Engineer: The target is the gliding motility lipoprotein GldH from Apibacter: MKKIVSFFILVTFLSQCKNNYEFSEVKNINNTWLKTDTLKFNVKIKNPQEKKNINFIVRNNNEYPFMNIYFFVQIKKGDTIIQKMDTVNYNLSDVTGKWLGKGMGEVKEIYYRYKENFSFPKEGDYTISIVQGMRKDTLVGIEDFGVSIE

The starting design is a 66-residue minibinder: SEELDEELEKEEITEEEEEFIKSVPAPMFFGEVLSEEQIEEELKELRLQYRLVRRLFAGKKVKAKN

Predicted structure:
């Protein structure tokens, strides 16, 4: 009885520990993000019956001048809007200026949960579009931006 | 560009969109708060950026692309 229960728990735990993103991509912004730059992530959804978690990955350096970061977000399938234009606001530092992201050196990485248990209505190709929402023609201090779906 | 900003200023913003725009807080450094004049300038810039993003997400042409 104990060994059967232990095996079941271990198998379940190993399945949960697998880093098996349905989608994962990071785009190199290289420190300069223009207000006209749209990041587009082309995502293929294979099992729409399963709800998905959508994460954003942000990597900043010490030149980033703000405590927070805004993004404009849209999700489309072809011409069909799946997620109408959305704005999200995330903290990159605490009020003392300490970066919340992780890393050894000047570049820090942080994950944000954009959507929890999101339903994609059909199998197929989606476009997740991201534009920086800070009130700057050129936003300095972001090295990379990524999307992962699990 | 100055030309793009002039084009964007002609686009209308609905009341719903204006409420969305006004909900965006100003950037903060170490607890500093913007003056009323600074807030109005930031809102002006945000309205222009909102129009730009609405155009970008609709797939329309943008002259000031990098």
């Amino acid at each position: 009885m104990k060994k059967i229960v232990s095996f079941f728990i271990l198998v379940t735990f190993l399945s949960q520990c697998k880093n098996n993103y349905e989608f994962s991509e990071v785009k190199n912004i290289n420190n300069t993000w223009l207000k006209t730059d749209t990041l587009k992530f082309n995502v293929k959804i294979k099992n729409p019956q399963e709800k998905k978690n959508i994460n954003f990955i942000v990597r900043n350096n010490n030149e980033y001048p703000f405590m927070n970061i805004y993004f404009f977000v849209q999700i489309k399938k072809g011409d069909t809007i799946i997620q109408k234009m959305d704005t999200v606001n995330y903290n990159l530092s605490d009020v003392t200026g300490k970066w919340l992201g992780k890393g050894m050196g000047e570049v820090k990485e942080i994950y944000y949960r954009y959507k929890e248990n999101f339903s994609f209505p059909k199998e197929g190709d989606y476009t997740i579009s991201i534009v920086q929402g800070m009130r700057k023609d050129t936003l300095v201090g972001i090295e990379d931006f990524g999307v992962s779906i699990e | 560009s100055e030309e793009l900003d002039e084009e964007l200023e002609k686009e209308e913003i609905t009341e719903e969109e204006e409420e969305f725009i006004k909900s965006v807080p100003a950037p903060m450094f170490f607890g500093e708060v913007l003056s009323e004049e600074q807030i109005e300038e930031e809102l002006k810039e945000l309205r222009l950026q909102y129009r730009l993003v609405r155009r970008l997400f609709a797939g329309k042409k943008v002259k000031a692309k990098n």

How does it sit?

Analyst: Every structure and outcome here is computed, with no binding measurements behind it. The binder's third helix lies across the target's strands and neighbouring loops. On that helix, F57 touches target F72, V73, Q74, M85, S129 and V131, with V53 and L56 packing nearby, while E42 forms a salt bridge with target R135. The second helix adds contacts through F20, V24, P25, P27 and F29, and the following loop places F30 against target G97.

Engineer: Tell me if mutating the binder with R54->K, L56->Y and F57->I compromises predicted binding.

Analyst: Yes, severely, and the starting design stays. No reliable pose emerges. All three mutations are in the third helix, where R54 grazes target M85, L56 rests on target T36 and F57 covers a broad patch. Removing one ring and adding another next door may spoil the fit, but this step cannot separate the effects.

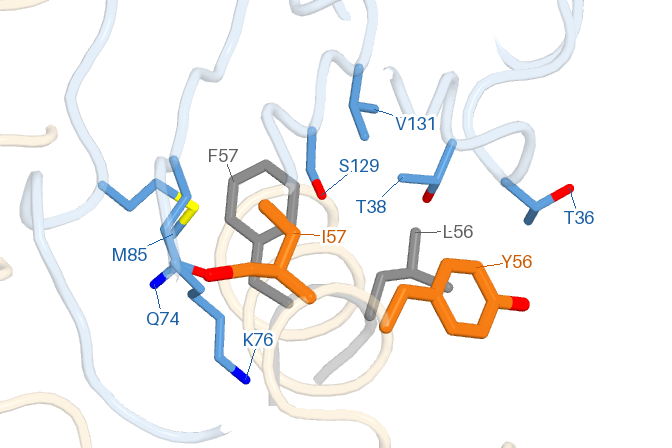
Binder mutations F57->I and L56->Y near target T36, Q74, M85 and V131, with old side chains gray, new ones orange and target residues blue. Here and below, any dashes link polar atoms that lie close in one sampled model; the text counts only contacts that most of the models share.

Engineer: Is the F30->E variant predicted to be the better binder?

Analyst: Yes, and it becomes the best design so far. The loop phenylalanine touches target G97, whereas glutamate has no lasting contact. Elsewhere, binder F57 gains target T38, binder Q49 moves its hydrogen bond from the backbone of target Q132 to G133, and binder V24 and E42 lose some packing. Perhaps a water-friendly loop residue lets the helices settle differently.

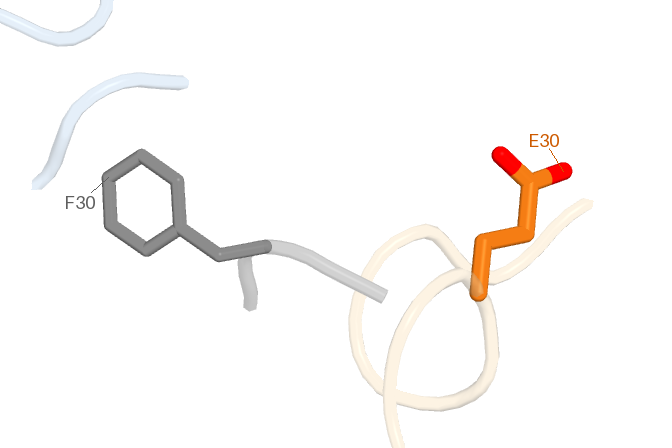
F30->E, with the old binder laid onto the new pose and no target residue close enough to draw.

Engineer: Should I expect P27->G, L46->V and Q49->H to boost binding?

Analyst: No, expect a steep decline, so they are dropped. Position 27, in the second helix, only brushes target Y70 either way. In the third, valine loses the contact L46 makes with target R135. Histidine keeps Q49's packing on target F72 and G133, but loses R135 and hydrogen bonds to Q132 instead of G133. Glycine and valine are also poor helix formers, so several causes are plausible.

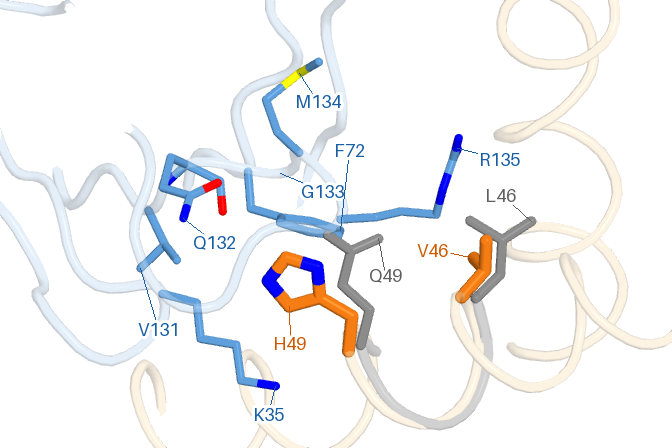
Q49->H and L46->V near target F72, Q132, G133 and R135.

Engineer: Would A26->F, E42->W and L56->I make the binder better?

Analyst: Probably not; the prediction is worse, and they are set aside. In the second helix, F26 makes a backbone hydrogen bond to target Y70, which alanine only skims. I56 adds target T38 to leucine's contacts with T36 and V131. But uncharged W42 gives up the salt bridge to target R135 and just grazes Y70 and M134, a loss that may outweigh the gains.

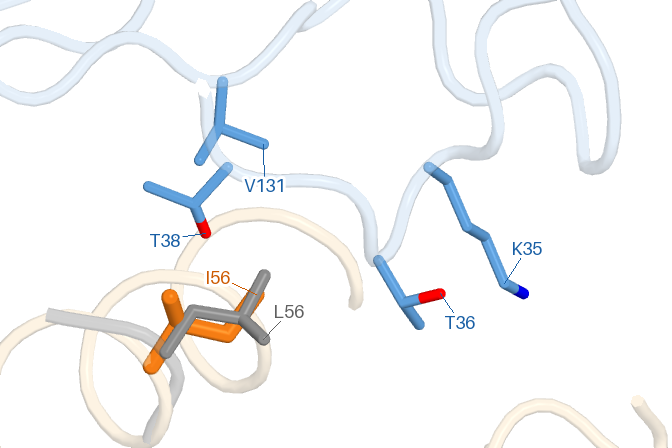
L56->I beside target K35, T36, T38 and V131.

Engineer: Is the V24->I variant expected to bind less well than the best design so far?

Analyst: No, better binding is predicted, and I24 is carried forward. Both side chains reach from the second helix to target T87, and binder L52 loses its contact with target T36. With no new partner to explain the gain, my inference is that the extra carbon fills the space by T87 more snugly.

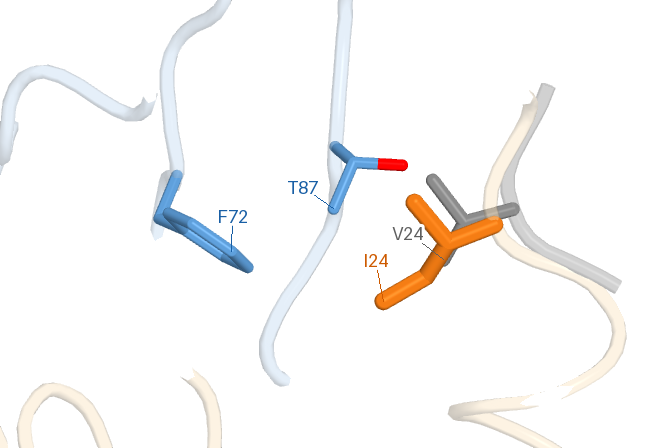
V24->I beside target F72 and T87.

Engineer: How do E42->R, L46->M and F57->Y alter recognition of the target?

Analyst: Predicted recognition worsens, so none is kept. Y57 retains phenylalanine's packing and adds hydrogen bonds to the backbone of target F72, V73 and S129. However, R42 replaces the salt bridge partner of target R135 with another positive charge, and both M46 and binder E45 lose touch with that arginine. The charge reversal is a likely cost, leaving tyrosine's own effect unresolved.

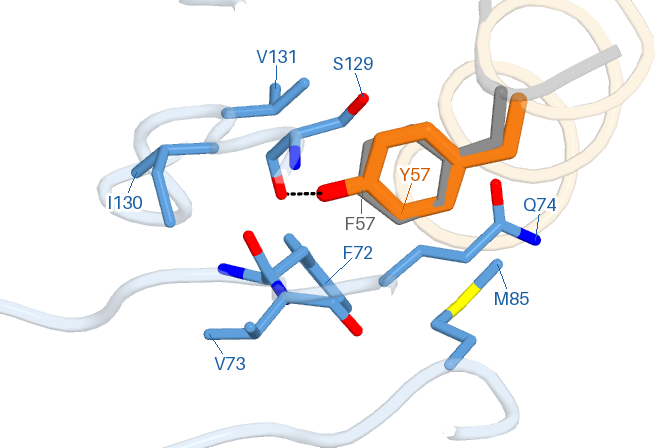
F57->Y among target F72, V73, Q74, M85, S129 and V131.

Engineer: Tell me if F20->Y, P25->L and P27->A compromise predicted binding.

Analyst: They don't; they strengthen it in the model, and all three join the best design so far. In the second helix, Y20 keeps phenylalanine's packing on target M85 and adds hydrogen bonds to the M85 backbone and to T87. L25 and A27 give up the prolines' contacts with target Y70, while binder L52 regains target T36. The new hydroxyl could help, as could a helix relieved of two prolines, so the credit stays with the set.

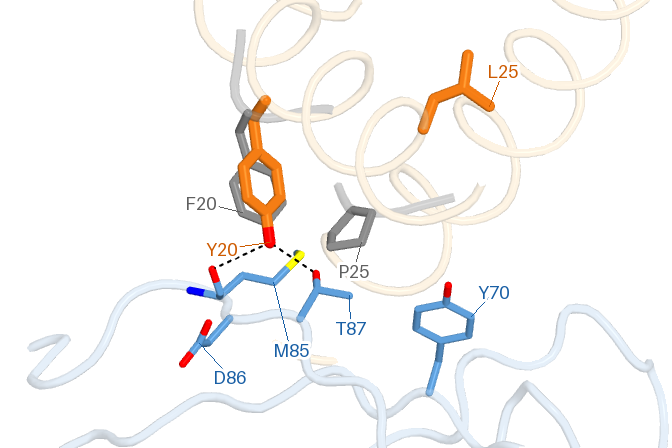
F20->Y and P25->L near target Y70, M85, D86 and T87.

Engineer: Is the R54->L variant predicted to be the better binder?

Analyst: No, it is predicted far worse, and arginine stays. Leucine packs against target M85, which arginine only brushes. Yet binder E16 loses its salt bridge to target K84, and binder V62 leaves target T36. The local contact doesn't explain the drop; arginine may support the binder's own fold or positioning.

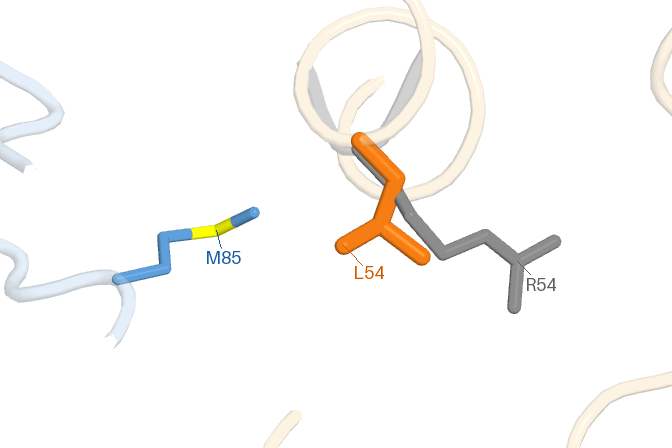
R54->L beside target M85.

Engineer: Should I expect Y20->N, E42->M and F57->I to boost binding?

Analyst: No, expect a large decline, and they are discarded. N20 keeps the hydrogen bond to the target M85 backbone and touches K84, but loses the M85 packing and the T87 hydrogen bond. M42 cannot pair with target R135. I57 gains a backbone hydrogen bond to target K40, yet retains only Q74 and S129 from the ring's broad patch. Three sites are disturbed at once, and any could contribute.

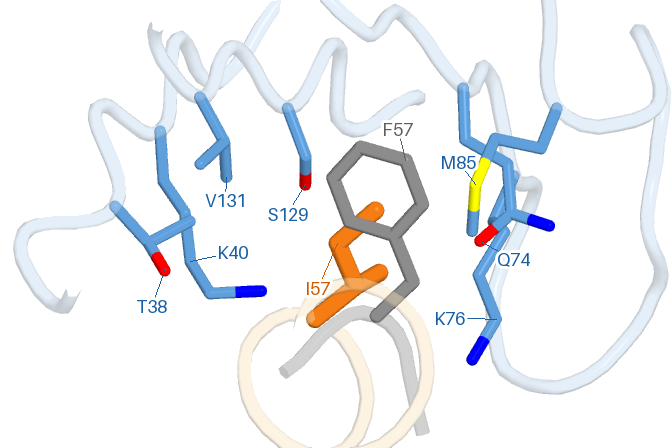
F57->I near target T38, K40, Q74, M85, S129 and V131.

Engineer: Would L52->V make the binder better?

Analyst: Probably not; it looks worse in the prediction, so leucine remains. From the third helix, L52 lies against target K35 and T36, while valine scarcely reaches T36. The site seems to need leucine's length, which can meet the nonpolar part of a lysine side chain.

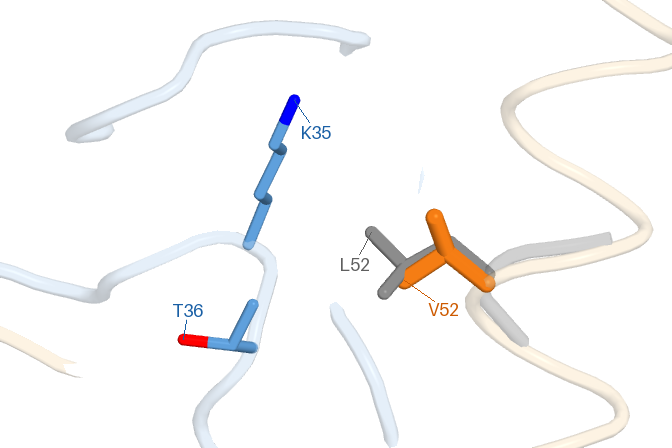
L52->V beside target K35 and T36.

Engineer: Is the I24->A variant predicted to bind less well than the best design so far?

Analyst: Yes, weaker binding is predicted, and I24 stays. Alanine loses the contact with target T87. Since isoleucine outdoes both valine and alanine, nonpolar bulk here appears useful, consistent with packing against threonine's methyl group.

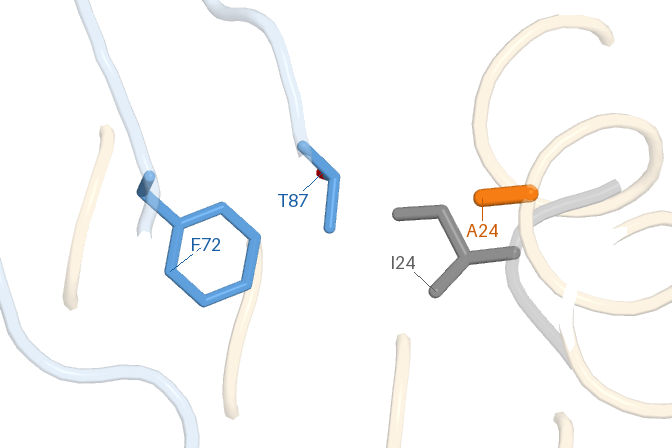
I24->A beside target F72 and T87.

Engineer: How does F57->Q alter recognition of the target?

Analyst: Predicted recognition worsens sharply, so phenylalanine is retained. The ring spans target T38, F72, V73, Q74, M85, S129 and V131, whereas the glutamine variant has no dependable pose. This mutation isolates position 57, and suggests that a flexible polar side chain cannot replace a broad, flat hydrophobic one.

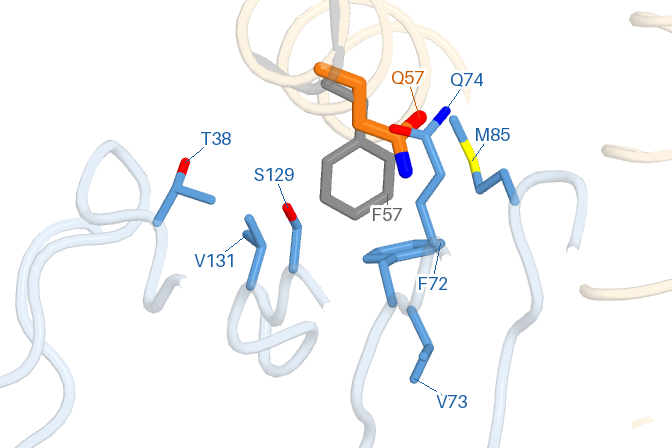
F57->Q, with the variant laid onto the earlier design's pose, near target F72, Q74, M85 and V131.

Engineer: Tell me if L4->G, E16->R and E42->D compromise predicted binding.

Analyst: Yes, the predicted binding is weaker, and they are left behind. G4, in the first helix, loses leucine's faint contact with target K35 and T36. In the second, R16 turns a salt bridge with target K84 into a meeting of like charges. D42 still pairs with target R135, and binder E45 joins it. Repulsion at K84 is a reasonable suspect, though it isn't isolated.

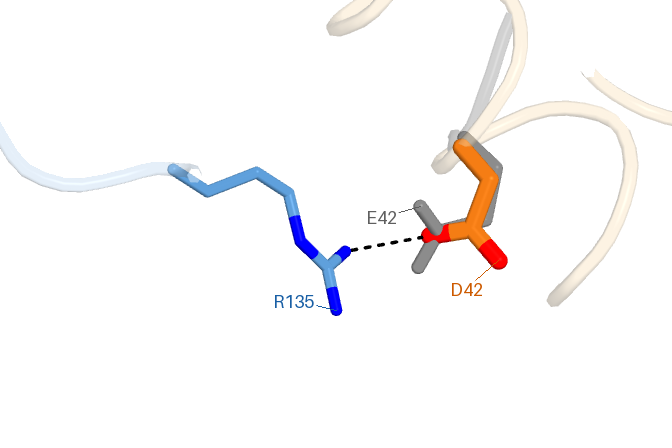
E42->D beside target R135.

Engineer: Is the variant with L4->M, L56->F and F57->L predicted to be the better binder?

Analyst: No, it is predicted much worse and is not kept. The binder finds no convincing placement. L4 lies at the fringe of target K35 and T36, but L56 sits on T36 and V131, and F57 fills the adjoining patch. Swapping those two preserves their combined hydrophobicity, so where each shape sits probably matters.

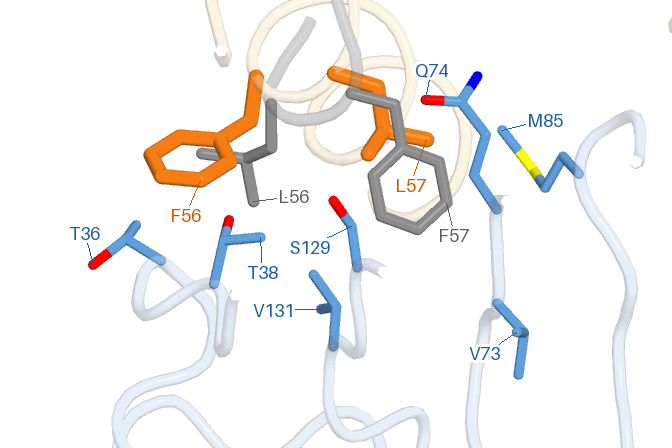
F57->L and L56->F, with the variant laid onto the earlier design's pose, near target T36, T38, M85 and V131.

Engineer: Should I expect V53->A to boost binding?

Analyst: No, expect a large decline; valine stays. Alanine still touches target F72 and M85 from the third helix, but binder L56 loses target V131. Removing two methyl groups may leave a gap and loosen the surrounding packing, even though the position's own partners are unchanged.

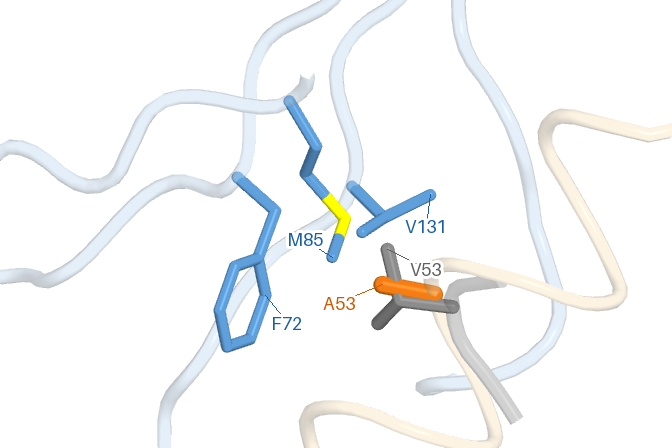
V53->A among target F72, M85 and V131.

Engineer: Would L56->F on its own make the binder better?

Analyst: Probably not; the prediction is far worse, and L56 remains. Leucine fits against target T36 and V131, while the phenylalanine variant yields no trustworthy pose. The ring is probably too bulky here. That alone could account for the swap with position 57, and it fits the earlier result involving L56->Y.

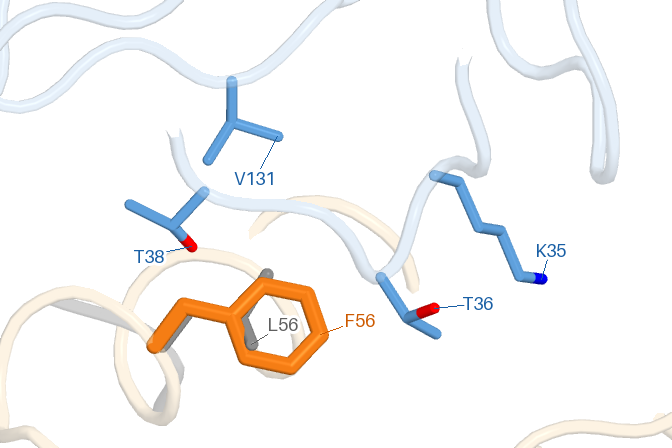
L56->F beside target K35, T36, T38 and V131.

Engineer: Would the A64->K variant be expected to bind less well than the best design so far?

Analyst: No, comparable binding is predicted, and it is not adopted. In the binder's tail loop, alanine just grazes target T36 and lysine makes no persistent contact. It can presumably point into water at little cost.

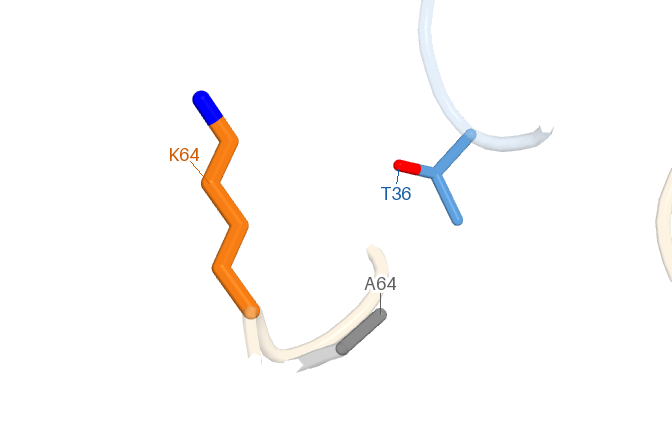
A64->K near target T36.

Engineer: How does L46->M alter recognition of the target?

Analyst: Predicted recognition is about the same, so leucine stays. Methionine trades a light touch on target R135 for packing on F72, without evident benefit. This suggests that the earlier decline alongside E42->R and F57->Y owes more to those mutations, although the surrounding sequence differs.

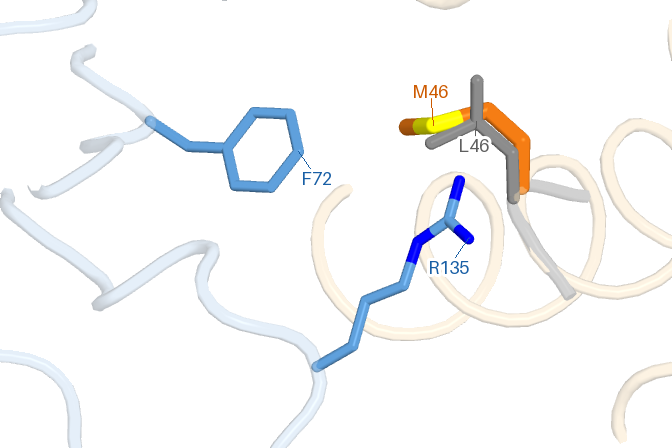
L46->M near target F72 and R135.

Engineer: Which design comes out best overall?

Analyst: The one carrying F20->Y, V24->I, P25->L, P27->A and F30->E, which is predicted to bind far better than the start, with a confident interface: SEELDEELEKEEITEEEEEYIKSILAAMFEGEVLSEEQIEEELKELRLQYRLVRRLFAGKKVKAKN

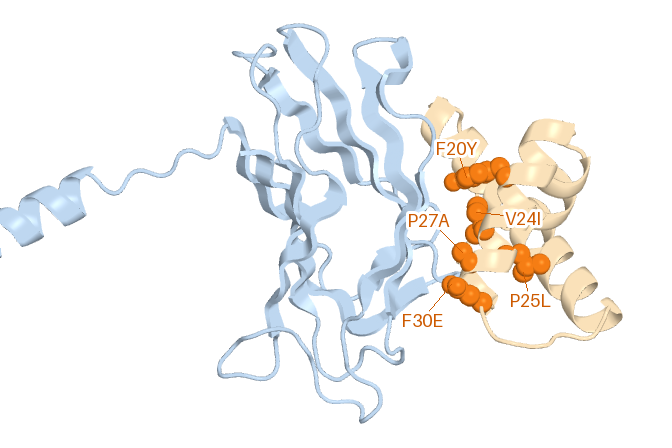
The whole final complex, with the target pale blue, the binder pale orange and side chains that differ from the start as orange spheres.

Engineer: What does this target want from a binder?

Analyst: The predictions favor a closely fitted hydrophobic face on the third helix. That means phenylalanine at 57 over the patch around target F72, M85 and V131, valine at 53 against F72 and M85, and leucines at 52 and 56 around T36. On the second helix, they favor isoleucine at 24 against target T87, and tyrosine at 20 as part of the set that replaces both prolines. Glutamate is preferred to phenylalanine at 30.

The best design also pairs binder E16 with target K84, E42 with target R135, and Q49 with the target G133 backbone, though none of these is mutated alone. Positions 46 and 64 tolerate the alternatives tried. The predictions argue against shrinking 24, 52 or 53, putting a ring at 56, losing the ring at 57 or replacing R54 with leucine, and more tentatively against positive charges facing target K84 or R135.